Nanobody design against a Flavobacterium HTH cro/C1-type domain-containing protein

A surface that mixes nonpolar side chains with charges of both signs poses a chemical problem: a binder must cover the greasy parts without leaving charged groups stripped of both water and partners. This largely helical site on a Flavobacterium HTH cro/C1-type domain-containing protein was such a surface.

Target sequence: MSTTKKIYKINNYICEFIRTNWFKPGDSNDKLAAFFVVHDSIIAKIKSADNYNIPVHTLSKICYYKEITLSDFFKILEKEYGEKLYEDYFEEKK

Starting nanobody: DVQLVESGGGSVQAGGSLRLSCAASGKLSKKFSMGWFRQAPGKEREGVAAGYPSYGIIYYADSVKGRFTVSLDNAENTVYLQMNSLKPEDTALYYCAATNEIGGRLFRPERYDYWGQGTQVTVSS

The two are predicted to dock like this:
């Protein structure tokens, strides 16, 4: 019962958007962490994330340094992913 | 490696309409930022409209809000600026600008990598 975890698709789409639009091939984790003023482990999670529940304050900081509002960010996400953003979770084994 | 060419400028009487075109060639991504800027003689270049046309997200300067509309023709890779209810103070050289990145300060000219050569709009009273 407690051996499963919930995977929330919206978090994966958020991370996918960030890494595909704002991380260039070859950018080191240290360079990106310095630019976004986050720990480099955050960058690693975004780069590899199937299951990173990105905190709102982390997302806000990323958007701040890309000079895009959270509202525009989510408008863009809705256009990119549509109803997939509102899909619930699926469970997978830990 | 992106070229932008404006067209559609001209002379019109106050109250009239014009439609400017900004045709893009080269490697402009669908995920691009764009802006329309204008510069009147003796004035600084100012943004009139900017945003993310592929996503239908466009912001307008207060001075043109409700009169100007930006649209995108994906098939022709062309962005339009429809200008209605034109006033003499709209007289300026109009530029389109773009960059292959979402975000940034959309109303700052420094945001954009690619610029057209400009098209003149003259509105007589």
């Amino acid at each position: 019962m407690s051996t499963t975890k919930k995977i929330y698709k919206i978090n994966n789409y958020i991370c996918e958007f960030i890494r595909t639009n704002w991380f260039k091939p070859g950018d080191s984790n240290d360079k990106l962490a310095a630019f976004f003023v986050v720990h480099d482990s955050i960058i690693a999670k975004i780069k590899s994330a199937d299951n990173y529940n990105i905190p709102v304050h982390t997302l806000s900081k990323i958007c701040y340094y890309k000079e895009i509002t959270l509202s525009d960010f989510f408008k863009i996400l809705e256009k990119e992913y549509g109803e997939k953003l509102y899909e619930d979770y699926f469970e997978e084994k830990k | 490696d992106v070229q932008l060419v404006e067209s559609g400028g001209g002379s019109v009487q106050a109250g009239g309409s014009l439609r400017l075109s900004c045709a893009a060639s080269g490697k402009l991504s669908k995920k691009f930022s764009m802006g329309w800027f204008r510069q009147a003689p003796g004035k600084e270049r100012e943004g009139v409209a900017a945003g993310y046309p592929s996503y239908g997200i466009i912001y307008y300067a207060d001075s043109v809000k409700g009169r100007f509309t930006v649209s995108l023709d994906n098939a022709e890779n062309t962005v339009y600026l429809q200008m209605n209810s034109l006033k003499p103070e709209d007289t300026a050289l109009y530029y389109c600008a773009a960059t292959n990145e979402i975000g940034g300060r959309l109303f700052r000219p420094e945001r954009y990598d690619y610029w057209g050569q400009g098209t003149q709009v003259t509105v007589s009273s």

All structures and outcomes here came from computational prediction, and none from laboratory measurement. Numbering ran sequentially along each chain rather than by an antibody scheme.

At the start, Lys31 in the binder's CDR1 loop rested on target Asn21. CDR2 covered target Ile68 and the helical stretch from Asp72 to Glu80, while CDR3 reached target Trp22, Lys66 and Glu67. Each mutant was made from and compared with the parent, meaning the best design so far. All mutations were in the binder.

1. Y55I, Y59W and G104N together were expected to hurt badly. In the parent's CDR2, Tyr55 and Tyr59 had hydrogen-bonded to target Glu80 and Asp72 respectively, and in CDR3 the Gly104 backbone had paired with that of target Lys66 and Glu67. The mutant had no reliable pose, so the damage could not be assigned to one change.

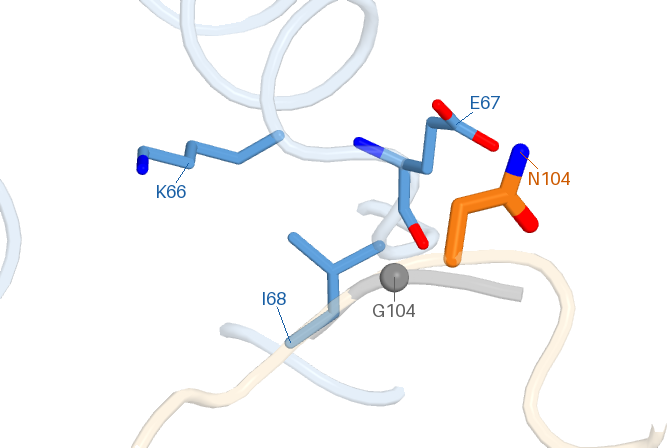
G104N laid onto the parent's pose near target Lys66, Glu67 and Ile68, with the old residue gray, the new orange and the target's blue. The close-ups each come from a single predicted structure, whose polar contacts are dashed; the text follows the consensus of the predictions, so the two can differ.

2. Y52L, I102W and R105K were also expected to do serious harm. Tyr52 in CDR2 had lain against target Ile68 and Ile76. In CDR3, the Ile102 backbone had bonded to target Trp22, and Arg105 had formed a salt bridge with target Glu67. The bulky tryptophan may have crowded the interface, but no dependable structure emerged to show this.

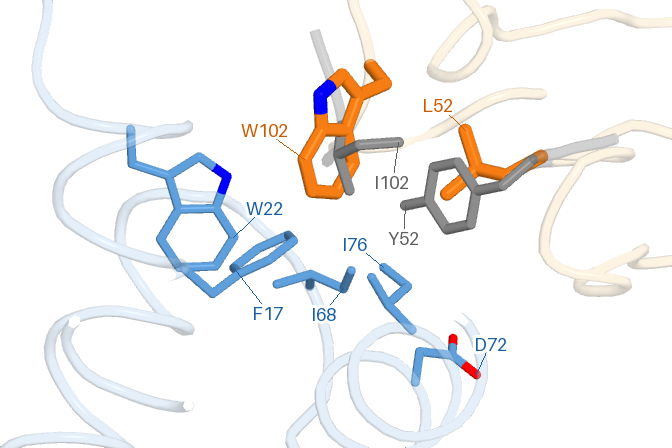
I102W and Y52L with target Phe17, Trp22, Ile68 and Ile76.

3. I57L, in CDR2, was expected to make little difference, and the parent was kept. Isoleucine had touched target Asp72, Lys75 and Ile76, whereas leucine reached only the first two. Binder Tyr52 also lost contact with target Ile68. The position apparently tolerated a differently branched aliphatic side chain.

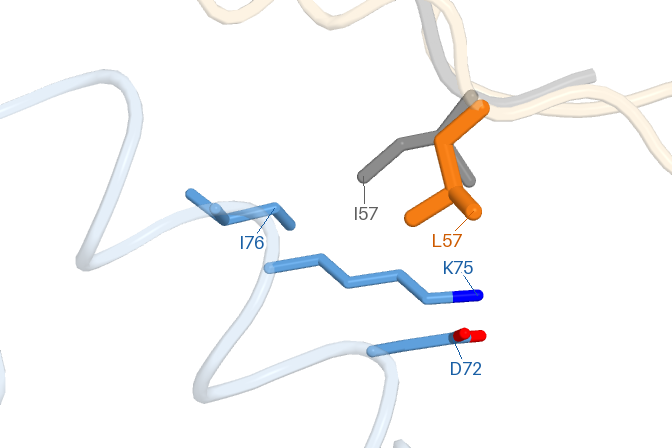
I57L beside target Asp72, Lys75 and Ile76.

4. The CDR2 mutations S54Y, I58L and Y59E were expected to help, and this mutant became the parent. Tyr54 leaned on target Lys79, where serine had made no lasting contact, and position 58 stayed off the target. However, Glu59 traded tyrosine's hydrogen bond and packing with target Asp72 for a close approach of two negative charges. Binder Tyr52 also left target Ile68, and binder Glu101 lost its salt bridge to target Lys66. These contacts did not readily explain the gain.

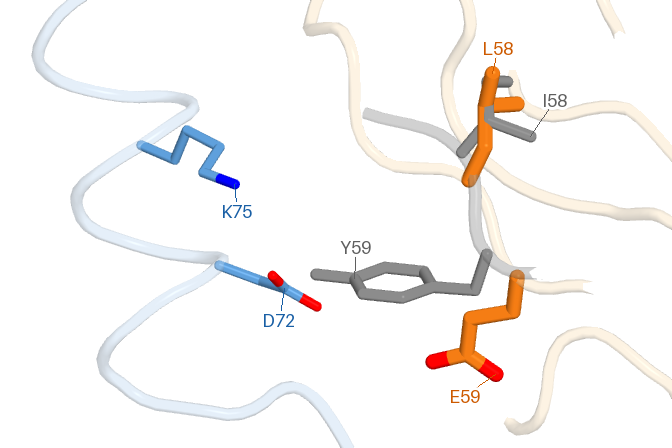
Y59E and I58L with target Asp72 and Lys75.

5. Combining K30G, Y54L, Y55D and E101W was expected to hurt severely. In the new parent, Lys30 in CDR1 and Glu101 in CDR3 had formed salt bridges with target Glu80 and Lys24 respectively. The mutant could not be placed with confidence. It lacked both binder charges and put an acid where Tyr55 had met target Glu80, any of which could have contributed.

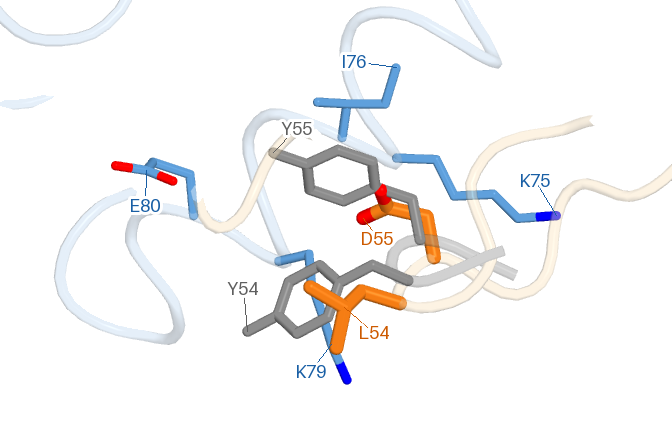
Y55D and Y54L near target Ile76, Lys79 and Glu80.

6. K30D, Y54S and I57L were expected to hurt. Asp30 lost the salt bridge to target Glu80, Ser54 lost the packing on target Lys79, and Leu57 no longer reached target Asp72. Binder Lys31 switched from target Asn21 to Glu80, against which binder Tyr55 stopped packing. Reversing a charge near that glutamate was a plausible cause, though it was not tested alone.

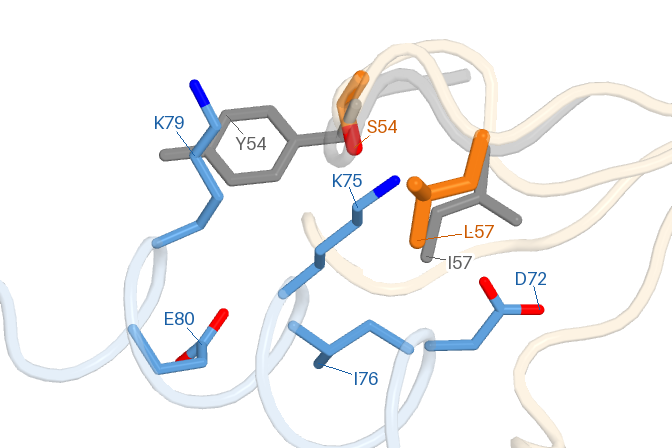
I57L and Y54S with target Asp72, Lys75, Ile76 and Lys79.

7. On its own, R105E was expected to hurt. Arginine's salt bridge with target Glu67 gave way to two neighboring carboxylates, which suggested an electrostatic penalty. A new salt bridge between binder Lys31 and target Glu80 did not make up the difference.

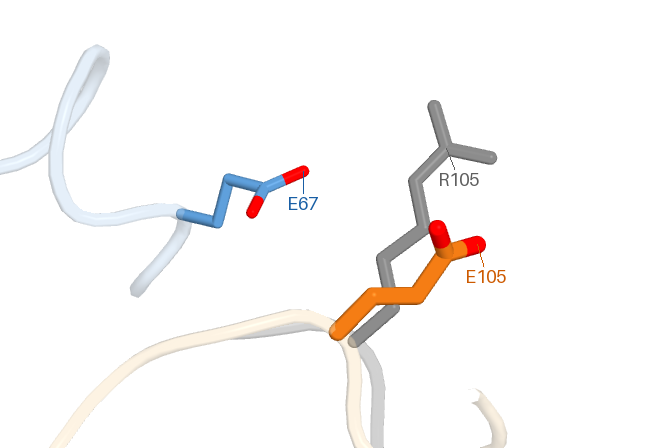
R105E beside target Glu67.

8. The mutant carrying K31N, Y54V, I57P and I102L was expected to suffer heavily. In the parent, Lys31 had hydrogen-bonded to target Asn21, Tyr54 and Ile57 had lain along the helix, and Ile102 had contacted target Phe17 and Trp22. Proline restricts the backbone and might have distorted CDR2, but the pose was too uncertain to tell.

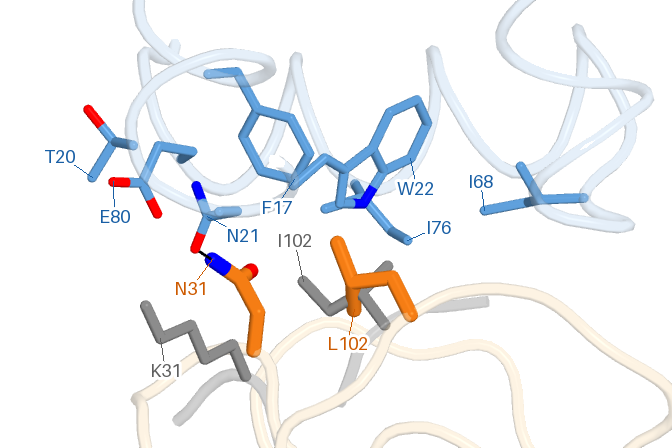
I102L and K31N with target Phe17, Asn21 and Trp22.

9. K30S, F32Y, Y54A and I57L were expected to hurt. The short Ser30 and Ala54 gave up contacts with target Glu80 and Lys79, and Leu57 lost target Asp72. Position 32 in CDR1 had no steady partner before or after. Binder Tyr55 again stopped packing against target Glu80. Thinner coverage of this helix may have outweighed gains elsewhere, such as a backbone bond from binder Gly104 to target Glu67.

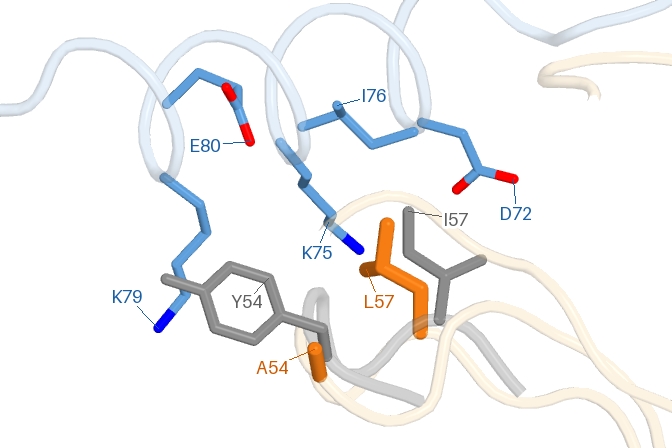
I57L and Y54A near target Asp72, Lys75, Ile76 and Lys79.

10. Great harm was expected from K31Y, Y55D, I57Q and R105H. Two side chains that had covered target Ile76, Tyr55 and Ile57, became much more polar. The binder also lost the lysine that had bonded to target Asn21, and mostly neutral histidine was probably a weak partner for target Glu67. Without a credible pose, these remained chemical inferences.

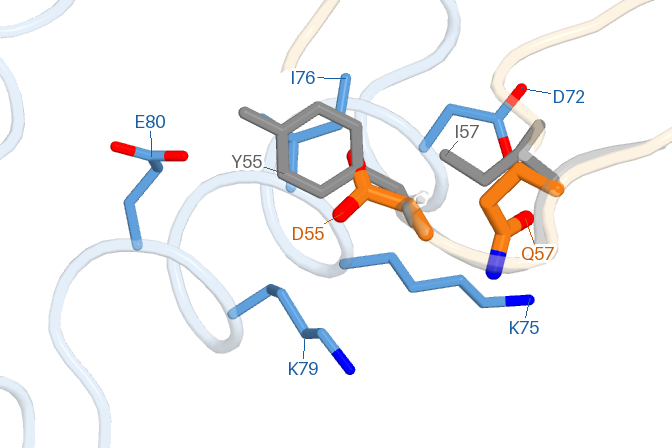
Y55D and I57Q laid onto the parent's pose near target Asp72, Ile76 and Glu80.

11. K31R, I57L, E101Q and G103K were expected to hurt badly, and no clear binding arrangement was predicted. Gln101 removed the charge that had paired with target Lys24. Lys103 put a long cation in CDR3 where glycine had only grazed target Lys66, Glu67 and Ile68. Either seemed a likelier culprit than the conservative changes facing target Asn21 and the helix.

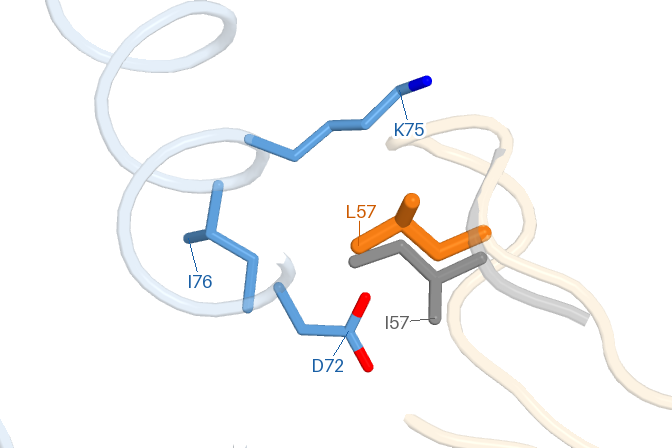
I57L with target Asp72, Lys75 and Ile76.

12. Together, Y54Q, Y55F, I57W and G104N were expected to be very damaging. Phe55 lacked the hydroxyl for bonding to target Glu80, Gln54 and Trp57 reshaped the face presented to the helix, and Asn104 replaced a glycine bonded to the backbone of target Lys66. The modelled complex was too doubtful to separate these effects.

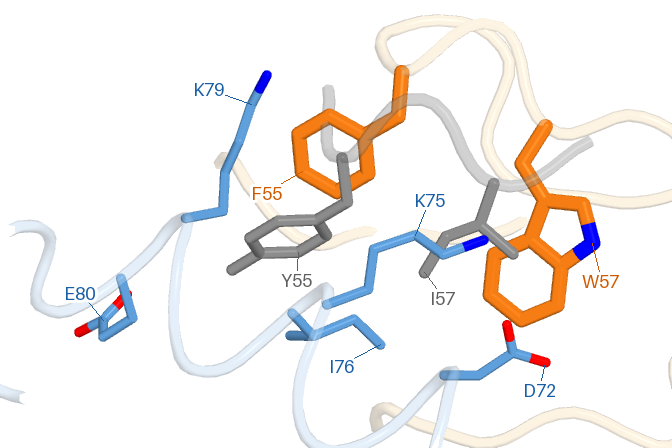
Y55F and I57W near target Lys75, Ile76, Lys79 and Glu80.

13. Y55L alone was expected to hurt. Leucine still lay against target Ile76 and Lys79 but lost both the packing and the hydrogen bond with target Glu80. Binder Tyr54 left target Lys79, and binder Lys31 exchanged target Asn21 for Phe17 and Glu80. Nonpolar bulk was apparently insufficient here, where tyrosine offered both a broad ring and a polar tip.

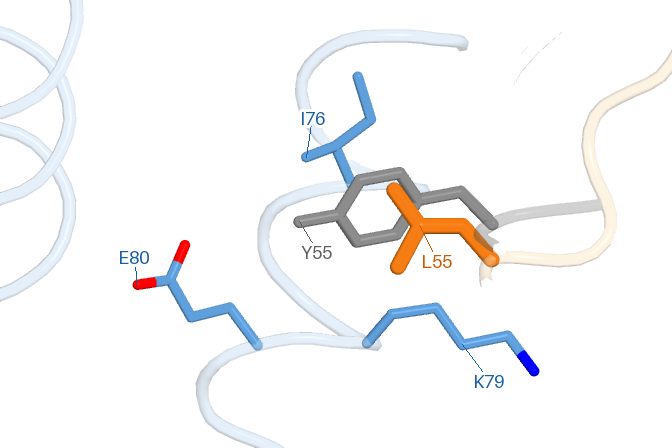
Y55L beside target Ile76, Lys79 and Glu80.

14. I57L, I102P, G103L and G104Y were expected to hurt severely. Three of these rewrote consecutive CDR3 residues in a segment whose backbone had bonded to target Trp22 and Lys66. Proline has no amide hydrogen, and large residues cannot adopt all of glycine's conformations, so the loop may have lost its shape. No trustworthy pose was available to check this.

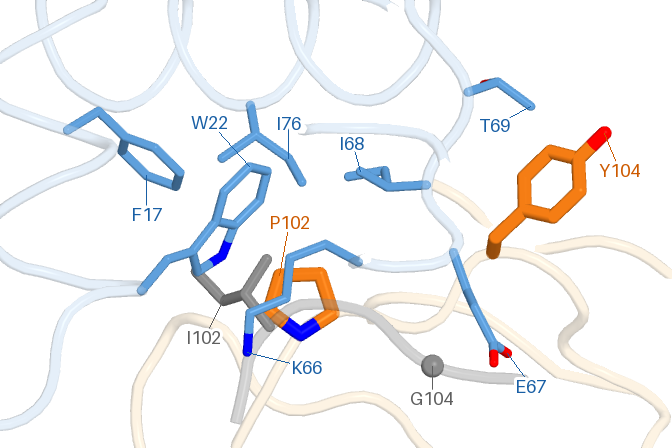
I102P and G104Y with target Phe17, Trp22, Lys66 and Glu67.

15. Y54K was expected neither to help nor to hurt, so the parent stayed. Lysine lost tyrosine's contact with target Lys79, while binder Ile102 gained one with target Ile76. The ring at position 54 therefore seemed dispensable, a reason not to credit it alone for the fourth mutant's gain.

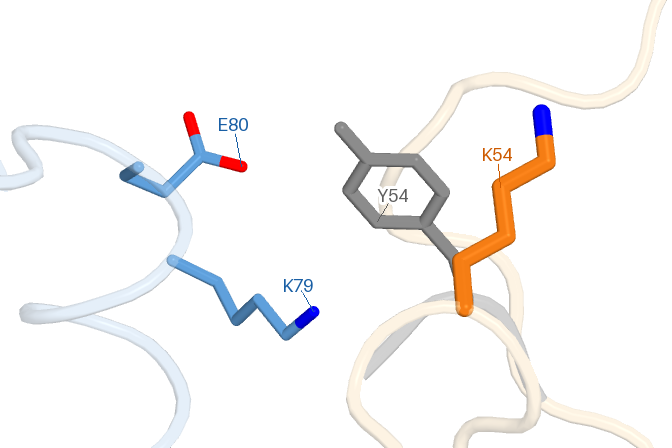
Y54K near target Lys79 and Glu80.

16. K30Y was expected to help and was carried forward. In place of lysine's salt bridge, Tyr30 both hydrogen-bonded to target Glu80 and packed against it. Binder Gly104 also regained its backbone bond to target Glu67. Exposed salt bridges compete with water, so a ring that added surface contact while keeping a polar bond may have been the better partner.

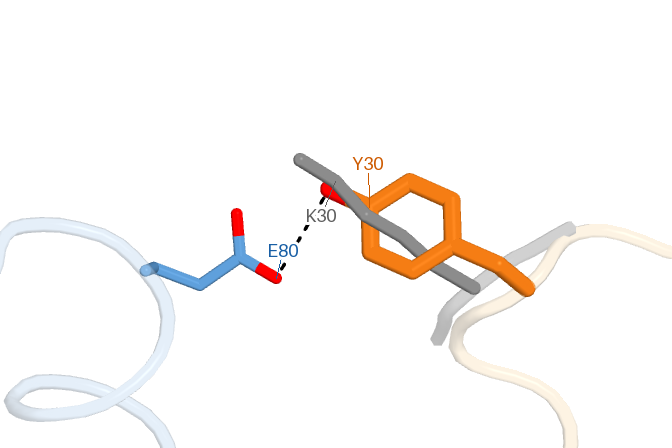
K30Y beside target Glu80.

17. Y54R, Y55L, G104D and R105K were expected to do major harm, and the binder's placement became uncertain. Y55L had already been unfavorable alone. Arg54 brought positive charge toward target Lys79, Asp104 put an acid where glycine had bonded to target Lys66 and Glu67, and Lys105 replaced the arginine paired with that glutamate. Several penalties may have accumulated.

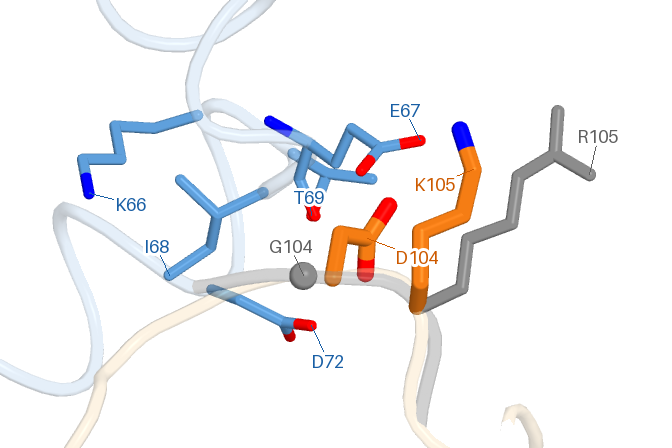
G104D and R105K laid onto the parent's pose near target Lys66, Glu67 and Ile68.

18. The single mutation G103S was expected to hurt. Serine packed against target Lys66, which glycine had only brushed, and binder Glu101 and Arg111 gained salt bridges with target Lys66 and Glu67 respectively. In CDR2, however, Gly56 lost a backbone hydrogen bond to target Lys75. The contacts did not clearly explain the outcome, although the loop may have needed glycine's flexibility.

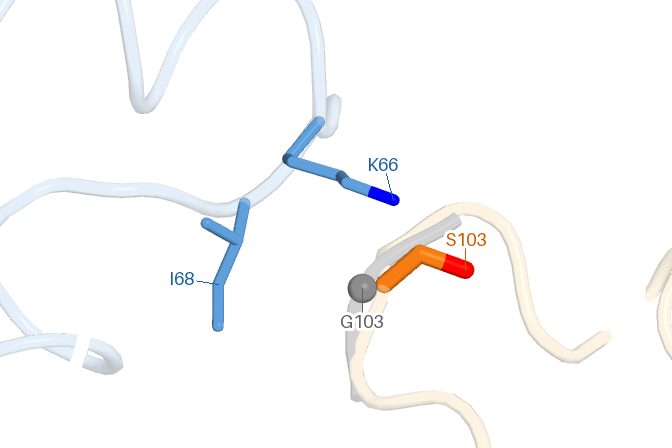
G103S with target Lys66 and Ile68.

19. S33A, E59Y, T99S and R105E were expected to help, and all four were kept. Restoring Tyr59 replaced a like-charge approach to target Asp72 with a hydrogen bond and packing, and binder Glu101 gained a salt bridge to target Lys66. Positions 33 in CDR1 and 99 in CDR3 had no steady target contact before or after. Glu105 again lost the salt bridge and sat near target Glu67. Tyr59 plausibly outweighed that cost, but no mutant isolated its effect.

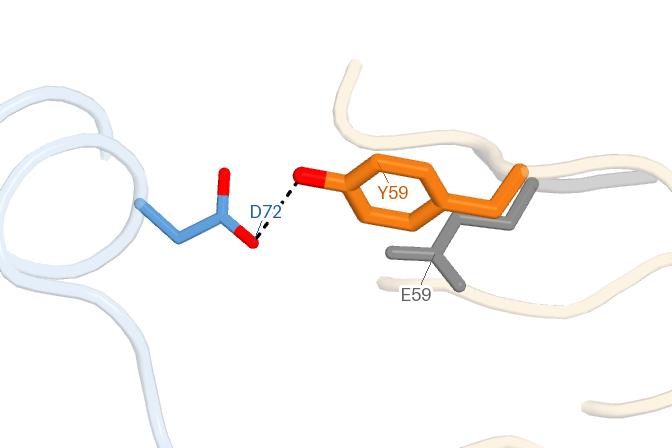
E59Y beside target Asp72.

This last mutant was the best design overall, with a confidently modelled interface and a large predicted improvement over the start. It carried K30Y, S33A, S54Y, I58L, T99S and R105E.

Final sequence: DVQLVESGGGSVQAGGSLRLSCAASGKLSYKFAMGWFRQAPGKEREGVAAGYPYYGILYYADSVKGRFTVSLDNAENTVYLQMNSLKPEDTALYYCAASNEIGGELFRPERYDYWGQGTQVTVSS

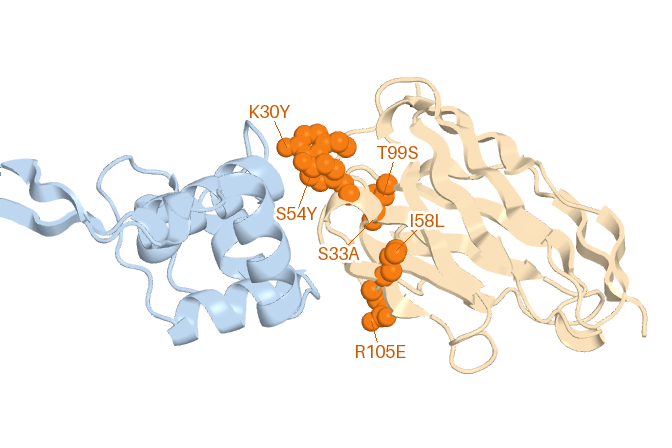
The final complex, with the target pale blue, the binder pale orange and side chains that differ from the start as orange spheres.

Along the target helix, the predictions favored side chains that could both pack and hydrogen-bond: binder Tyr30 and Tyr55 at target Glu80 and, less certainly, Tyr59 at target Asp72. Binder position 57 accepted isoleucine or leucine against target Lys75, and position 54 accepted tyrosine or lysine. Elsewhere, the final interface rested on binder Lys31 at target Asn21, Ile102 at target Phe17 and Trp22, and the Gly104 backbone at target Lys66 and Glu67. Those last two target residues also made salt bridges with binder Glu101 and Arg108 respectively.

The predictions disfavored trading binder Tyr55 for leucine or adding even a small side chain at Gly103. Every mutant that replaced Gly104 also fared very poorly, although each carried other changes. An acid facing a target acid was best avoided as well: binder Glu105 survived in a favorable combination, but alone it was expected to hurt.